Client: The site centres on a glutamate, an acidic residue on a helix of a GIY-YIG catalytic domain protein from Bacteroidota. A nanobody is designed against it.

Target sequence: MHFVYIIYSQKVDQFYIGETEDIENRLLKHNTGFFKNSFTAKTNDWKLFFSISCYNRTQAQKIEKHIKKMKSRKYIQNLKKHPNISKKLLLKY

Starting nanobody: DVQLQASGGGSVQAGGSLRLSCVASQNIDDFDFMGWYRQVPGSQRERVALIFLGQTIYAGSVEGRFTISRDNAKNSIYLQMNNLKPEDSAVYYCRATDGLPYWGQGTQVTVSS

What surrounds that glutamate?

Consultant: Target E24 lies beside helical I23, L27 and L28, near strand residues F3, K47 and L48. Numbering is sequential, without antibody conventions. Every structure and outcome here is computed, not measured. Each trial is compared with the reference, the best design so far.

Client: The first trial changes the nanobody's F to K at position 33, R to T at position 95 and G to H at position 99. In CDR1, F33 packs against target I23, E24, L27 and L48. In CDR3, R95 salt-bridges E24, while G99 grazes L28 and N31.

Consultant: Predicted binding is much weaker, with no reliable pose. Losing both hydrophobic packing and a charge pair probably hurts.

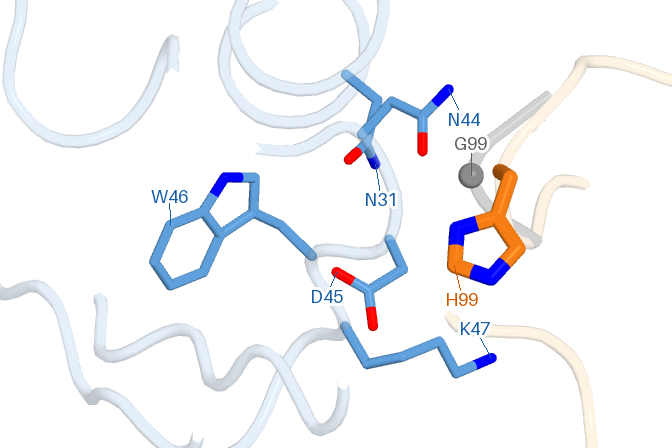
G to H at position 99, overlaid on the earlier pose near target N31 and K47, with the old side chain gray, the new orange and target residues blue. In every panel, a dashed line is a polar contact in that particular model; the description keeps to bonds found in a majority of the models.

Client: What about D to E at positions 30 and 32, with D to Y at position 98? D30's backbone hydrogen-bonds target K47, which D98 brushes. D32 salt-bridges K47, hydrogen-bonds L48's backbone and rests against both and L27.

Consultant: Predicted binding weakens. Y98 leans on target K47 and G99 bonds to N31, but E30 loses contact and E32 keeps only its packing. Glutamate may be too long for aspartate's polar bonds.

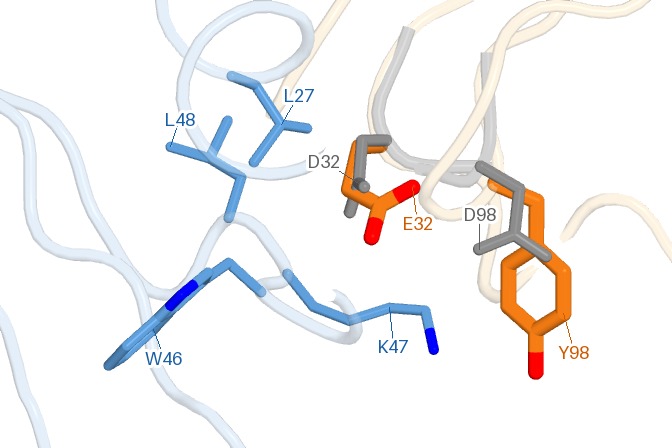
D to E at position 32 and D to Y at position 98, near target K47 and L48.

Client: And F to W at position 52 alone? This CDR2 ring sits against target F3, I23 and L48.

Consultant: Predicted binding is far weaker. No dependable pose emerges, so contacts cannot say why.

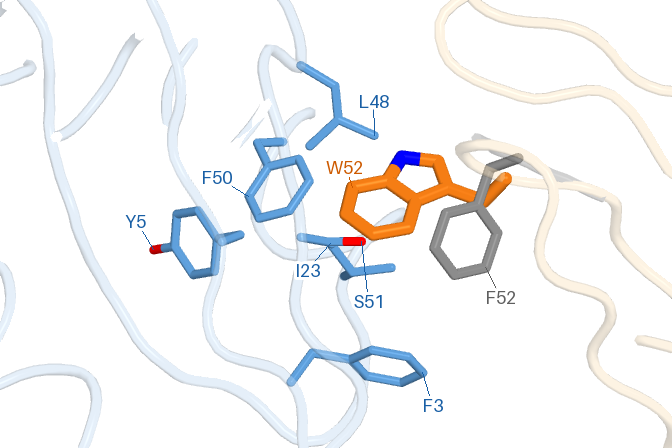
F to W at position 52, overlaid on the earlier pose near target F3, I23 and L48.

Client: Next come D to W at position 32, L to W at position 53 and T to M at position 97. D32 holds target K47 and L48, L53 touches L48 and F50, and T97 hydrogen-bonds E24 and contacts L28.

Consultant: The prediction is much weaker binding, with uncertain placement. Added bulk and lost polar bonds are both plausible causes.

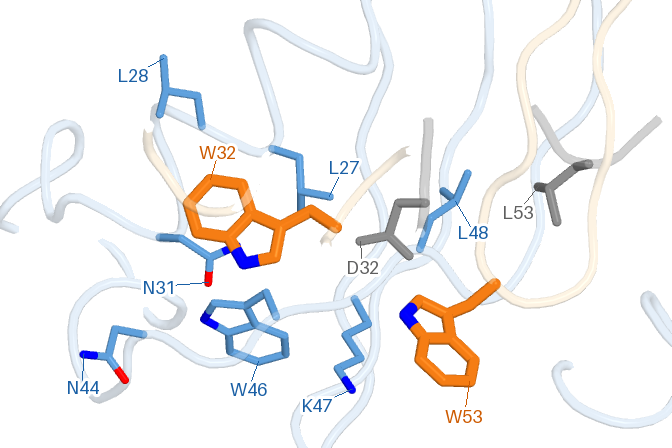
D to W at position 32 and L to W at position 53, near target L27, K47 and L48.

Client: Suppose we take D to L at positions 32 and 98, and P to L at position 101? Both aspartates meet target K47, D98 only lightly, and P101 skims L28.

Consultant: Predicted binding is much weaker, and the pose is unresolved. Leucine cannot supply D32's salt bridge, which may contribute.

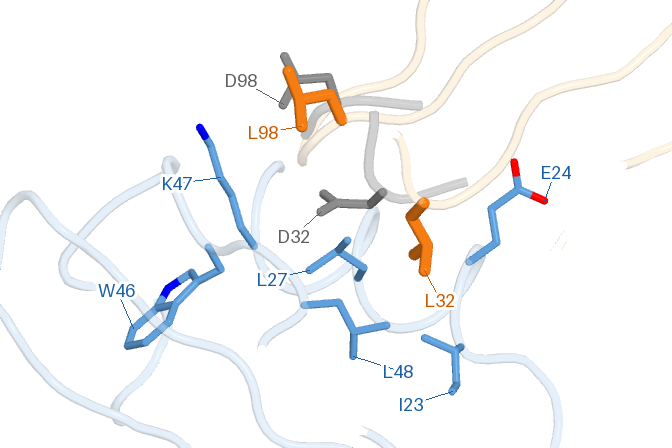
D to L at positions 32 and 98, near target L27, K47 and L48.

Client: How about F to Y at position 52, the ring against target F3, I23 and L48?

Consultant: Binding is predicted to be weaker, without a trustworthy pose. The added hydroxyl may sit poorly among those hydrophobic residues.

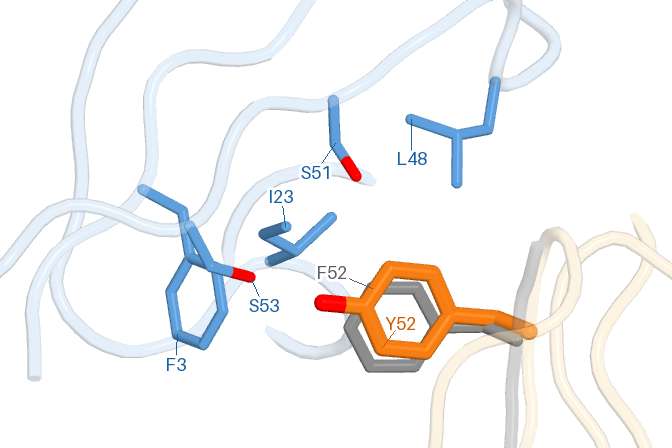
F to Y at position 52, near target F3, I23 and L48.

Client: What does D to K at position 98 do? D98 only brushes target K47.

Consultant: Predicted binding is stronger, and this becomes the reference. K98 makes no lasting contact. G99's backbone gains a hydrogen bond to target N31, while T97 lets go of E24 and L28. These contacts do not clearly explain the gain.

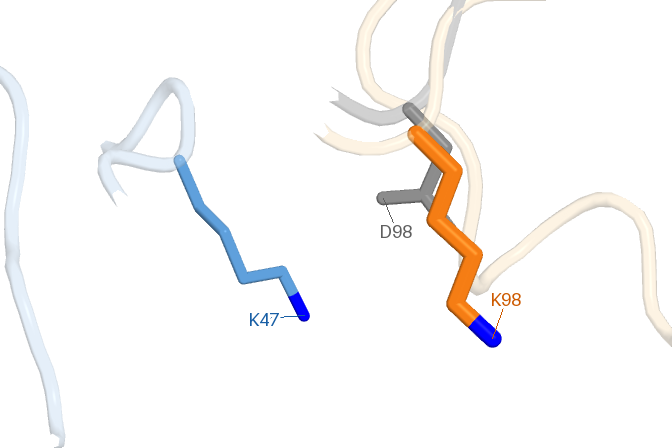
D to K at position 98, near target K47.

Client: Now F to W at position 52, L to I at position 53 and I to V at position 57. F52 contacts target F3, I23 and L48; L53 meets L48, F50 and S51; I57 touches F3.

Consultant: Predicted binding strengthens, so all three mutations carry forward. W52 keeps the packing and hydrogen-bonds target S51, which Q55 releases. I53 loses steady contact, V57 stays on F3, and T97 regains E24. Since W52 alone fared badly, its altered neighbours or K98 may help accommodate it.

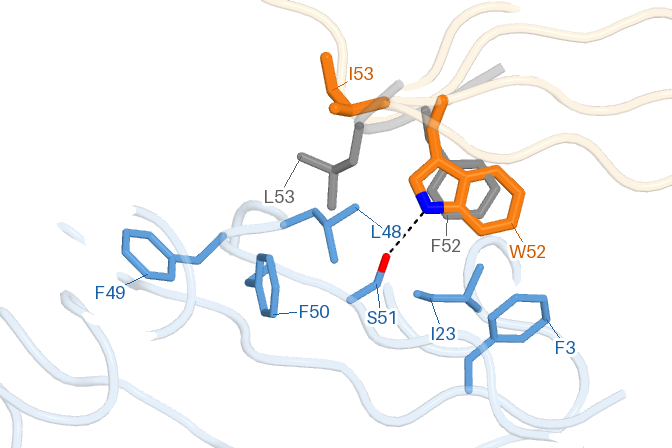
F to W at position 52 and L to I at position 53, near target F3, L48 and S51.

Client: Consider D to V at position 32, F to Y at position 33 and K to Y at position 98. D32 bonds to target K47 and L48, F33 covers I23, E24, L27 and L48, and K98 at most grazes K47.

Consultant: Much weaker binding is predicted, with no settled pose. Valine lacks the carboxylate, and tyrosine may bury a hydroxyl at position 33.

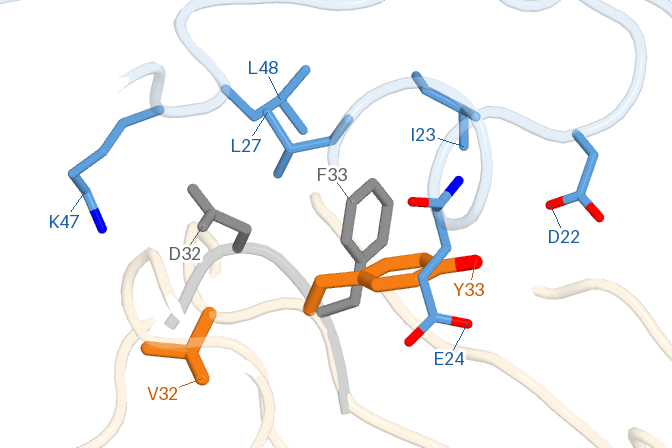
F to Y at position 33 and D to V at position 32, overlaid on the earlier pose near target L27, K47 and L48.

Client: What of D to N at position 32, W to F at position 52 and Q to N at position 55? D32 pairs with target K47, W52 bonds to S51, and Q55 skims F3, S51 and S53.

Consultant: Predicted binding is far weaker. N32 hydrogen-bonds the backbone of target W46 and L48 but forms no salt bridge. F52 keeps its packing while N55 takes over S51, and D30 and G99 lose their bonds. New hydrogen bonds apparently cannot offset those losses.

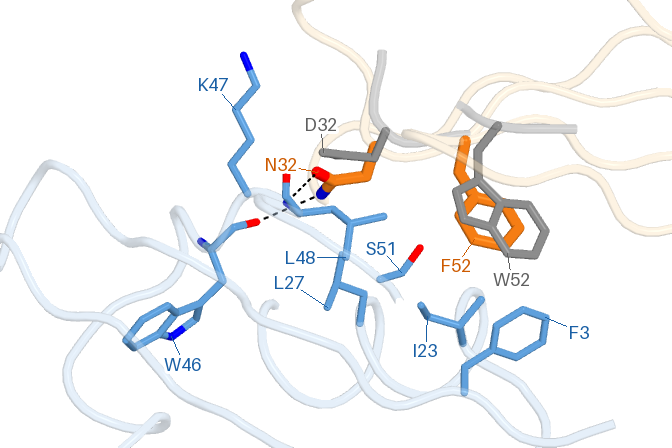
D to N at position 32 and W to F at position 52, near target K47, L48 and S51.

Client: Another trial has W to F at position 52, Q to K at position 55 and P to L at position 101. W52 bonds to target S51, Q55 brushes it, and P101 rests on L28.

Consultant: Here predicted binding is much weaker. K55 reaches target S51's backbone, I52 and S53, and L101 stays on L28. However, F52 cannot hydrogen-bond S51 and G99 releases N31, either of which could matter.

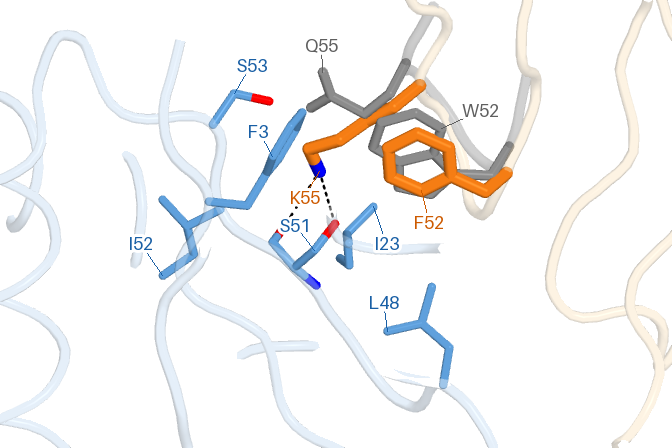
W to F at position 52 and Q to K at position 55, near target S51, I52 and S53.

Client: And F to Y at position 33, V to L at position 57 and L to P at position 100? F33 covers the patch around target L27, V57 touches F3, and L100 grazes L28, N31 and T32.

Consultant: Binding is predicted to be far weaker, with no convincing pose. The hydroxyl is again suspect, though proline could also distort CDR3.

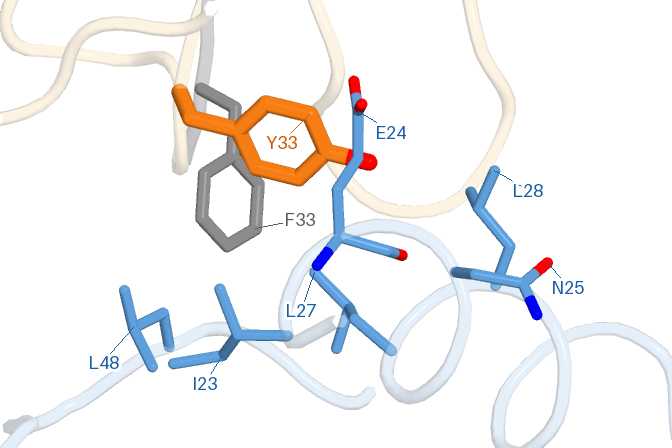
F to Y at position 33, overlaid on the earlier pose near target I23, E24 and L27.

Client: Take D to I at position 32, L to K at position 50 and V to I at position 57. D32 bonds to target K47 and L48, L50 lies against E24, and V57 against F3.

Consultant: Predicted binding is much weaker. K50 salt-bridges target E24, but Y37 loses its bond there. I32 retains only L48 packing, I57 hardly reaches F3, and D30 and F33 release K47 and L27, respectively. The new charge pair seemingly cannot compensate for a loosened CDR1.

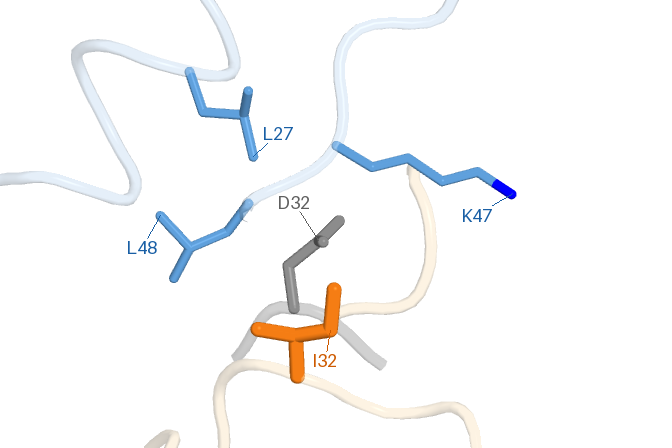
D to I at position 32, near target L27, K47 and L48.

Client: What about T to I at position 97, G to Y at position 99 and L to I at position 100? T97 hydrogen-bonds target E24, G99's backbone bonds to N31, and L100 skims L28, N31 and T32.

Consultant: Stronger binding is predicted, making this the reference. I97 packs against target E24 and L28. Y99 keeps the N31 bond and spreads over D45, W46 and K47, while I100 just brushes L28. The broader packing probably helps, though no mutation is isolated.

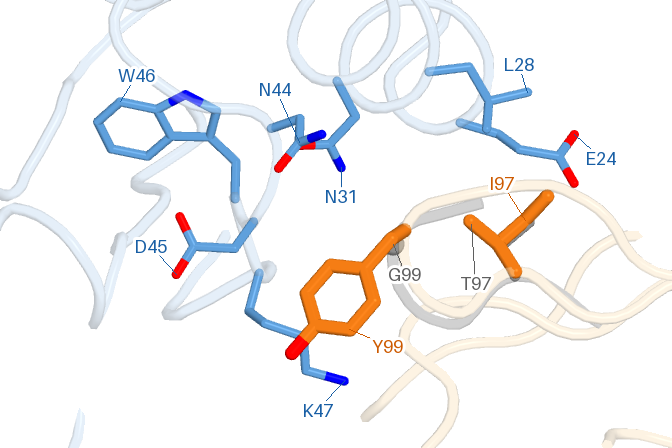
G to Y at position 99 and T to I at position 97, near target L28, N31 and W46.

Client: Then L to H at position 50, W to T at position 52 and I to N at position 97? L50 contacts target E24, W52 covers F3, I23 and L48, and I97 meets E24 and L28.

Consultant: Predicted binding is far weaker, with no credible pose. Polar replacements probably sacrifice too much hydrophobic packing.

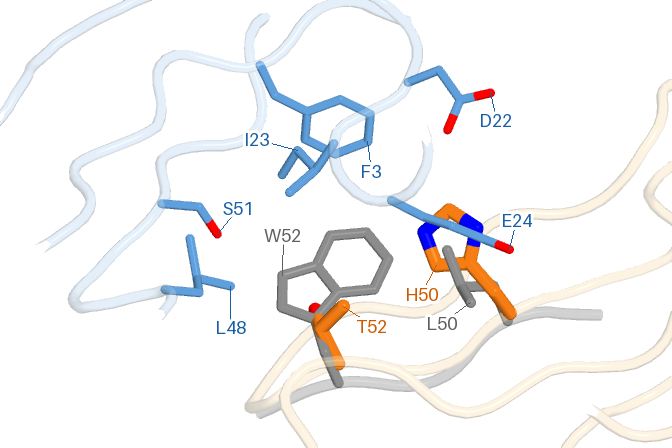
W to T at position 52 and L to H at position 50, near target F3, I23 and E24.

Client: What happens with only F to K at position 33, the ring against target I23, E24, L27 and L48?

Consultant: That mutation alone makes predicted binding much weaker and the pose uncertain. Despite the nearby glutamate, this spot appears to need a nonpolar ring.

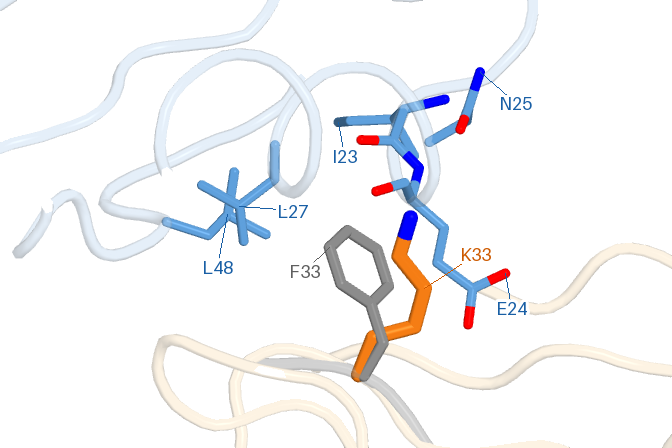
F to K at position 33, overlaid on the earlier pose near target E24, L27 and L48.

Client: How about F to H at position 31, F to Y at position 33 and L to F at position 50? F31 grazes target K47, F33 covers the L27 patch, and L50 touches E24.

Consultant: Predicted binding is much weaker, without a reliable pose. Every Y33 variant fares badly, though always alongside other mutations.

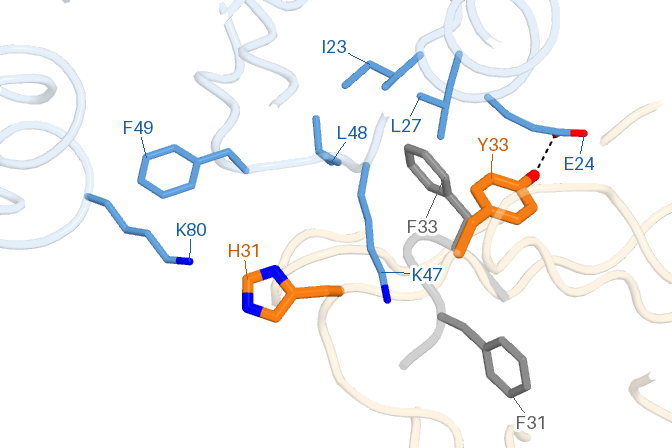
F to Y at position 33 and F to H at position 31, near target L27, K47 and L48.

Client: Which design is best overall?

Consultant: The one carrying W52, I53, V57, I97, K98, Y99 and I100. Its predicted binding is much stronger than the start's, with a confidently modelled interface.

Its sequence: DVQLQASGGGSVQAGGSLRLSCVASQNIDDFDFMGWYRQVPGSQRERVALIWIGQTVYAGSVEGRFTISRDNAKNSIYLQMNNLKPEDSAVYYCRAIKYIPYWGQGTQVTVSS

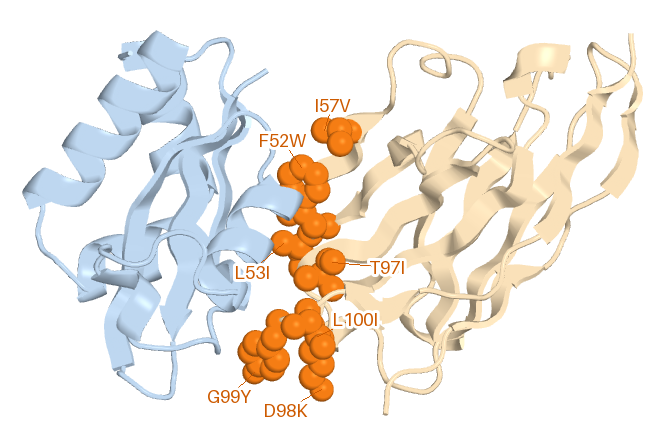
The final complex, with the target pale blue, the nanobody pale orange and changed side chains as orange spheres.

Client: So what does this target want?

Consultant: The predictions favor a short acidic D32 for target K47 and L48's backbone, and a nonpolar F33 against I23, L27 and L48. They favor W52, with I53 and V57 alongside, covering target F3 and bonding to S51. In CDR3, they favor hydrophobic I97 on target L28, lysine over aspartate at position 98, and aromatic Y99 across D45, W46 and K47.

The best design also keeps nanobody R47, R95, Y37 and L50 around target E24, although none is tested alone. The predictions argue against lysine or tyrosine at position 33, a small polar residue at position 52, and replacing D32, whose substitutions all come in combinations with weaker predicted binding.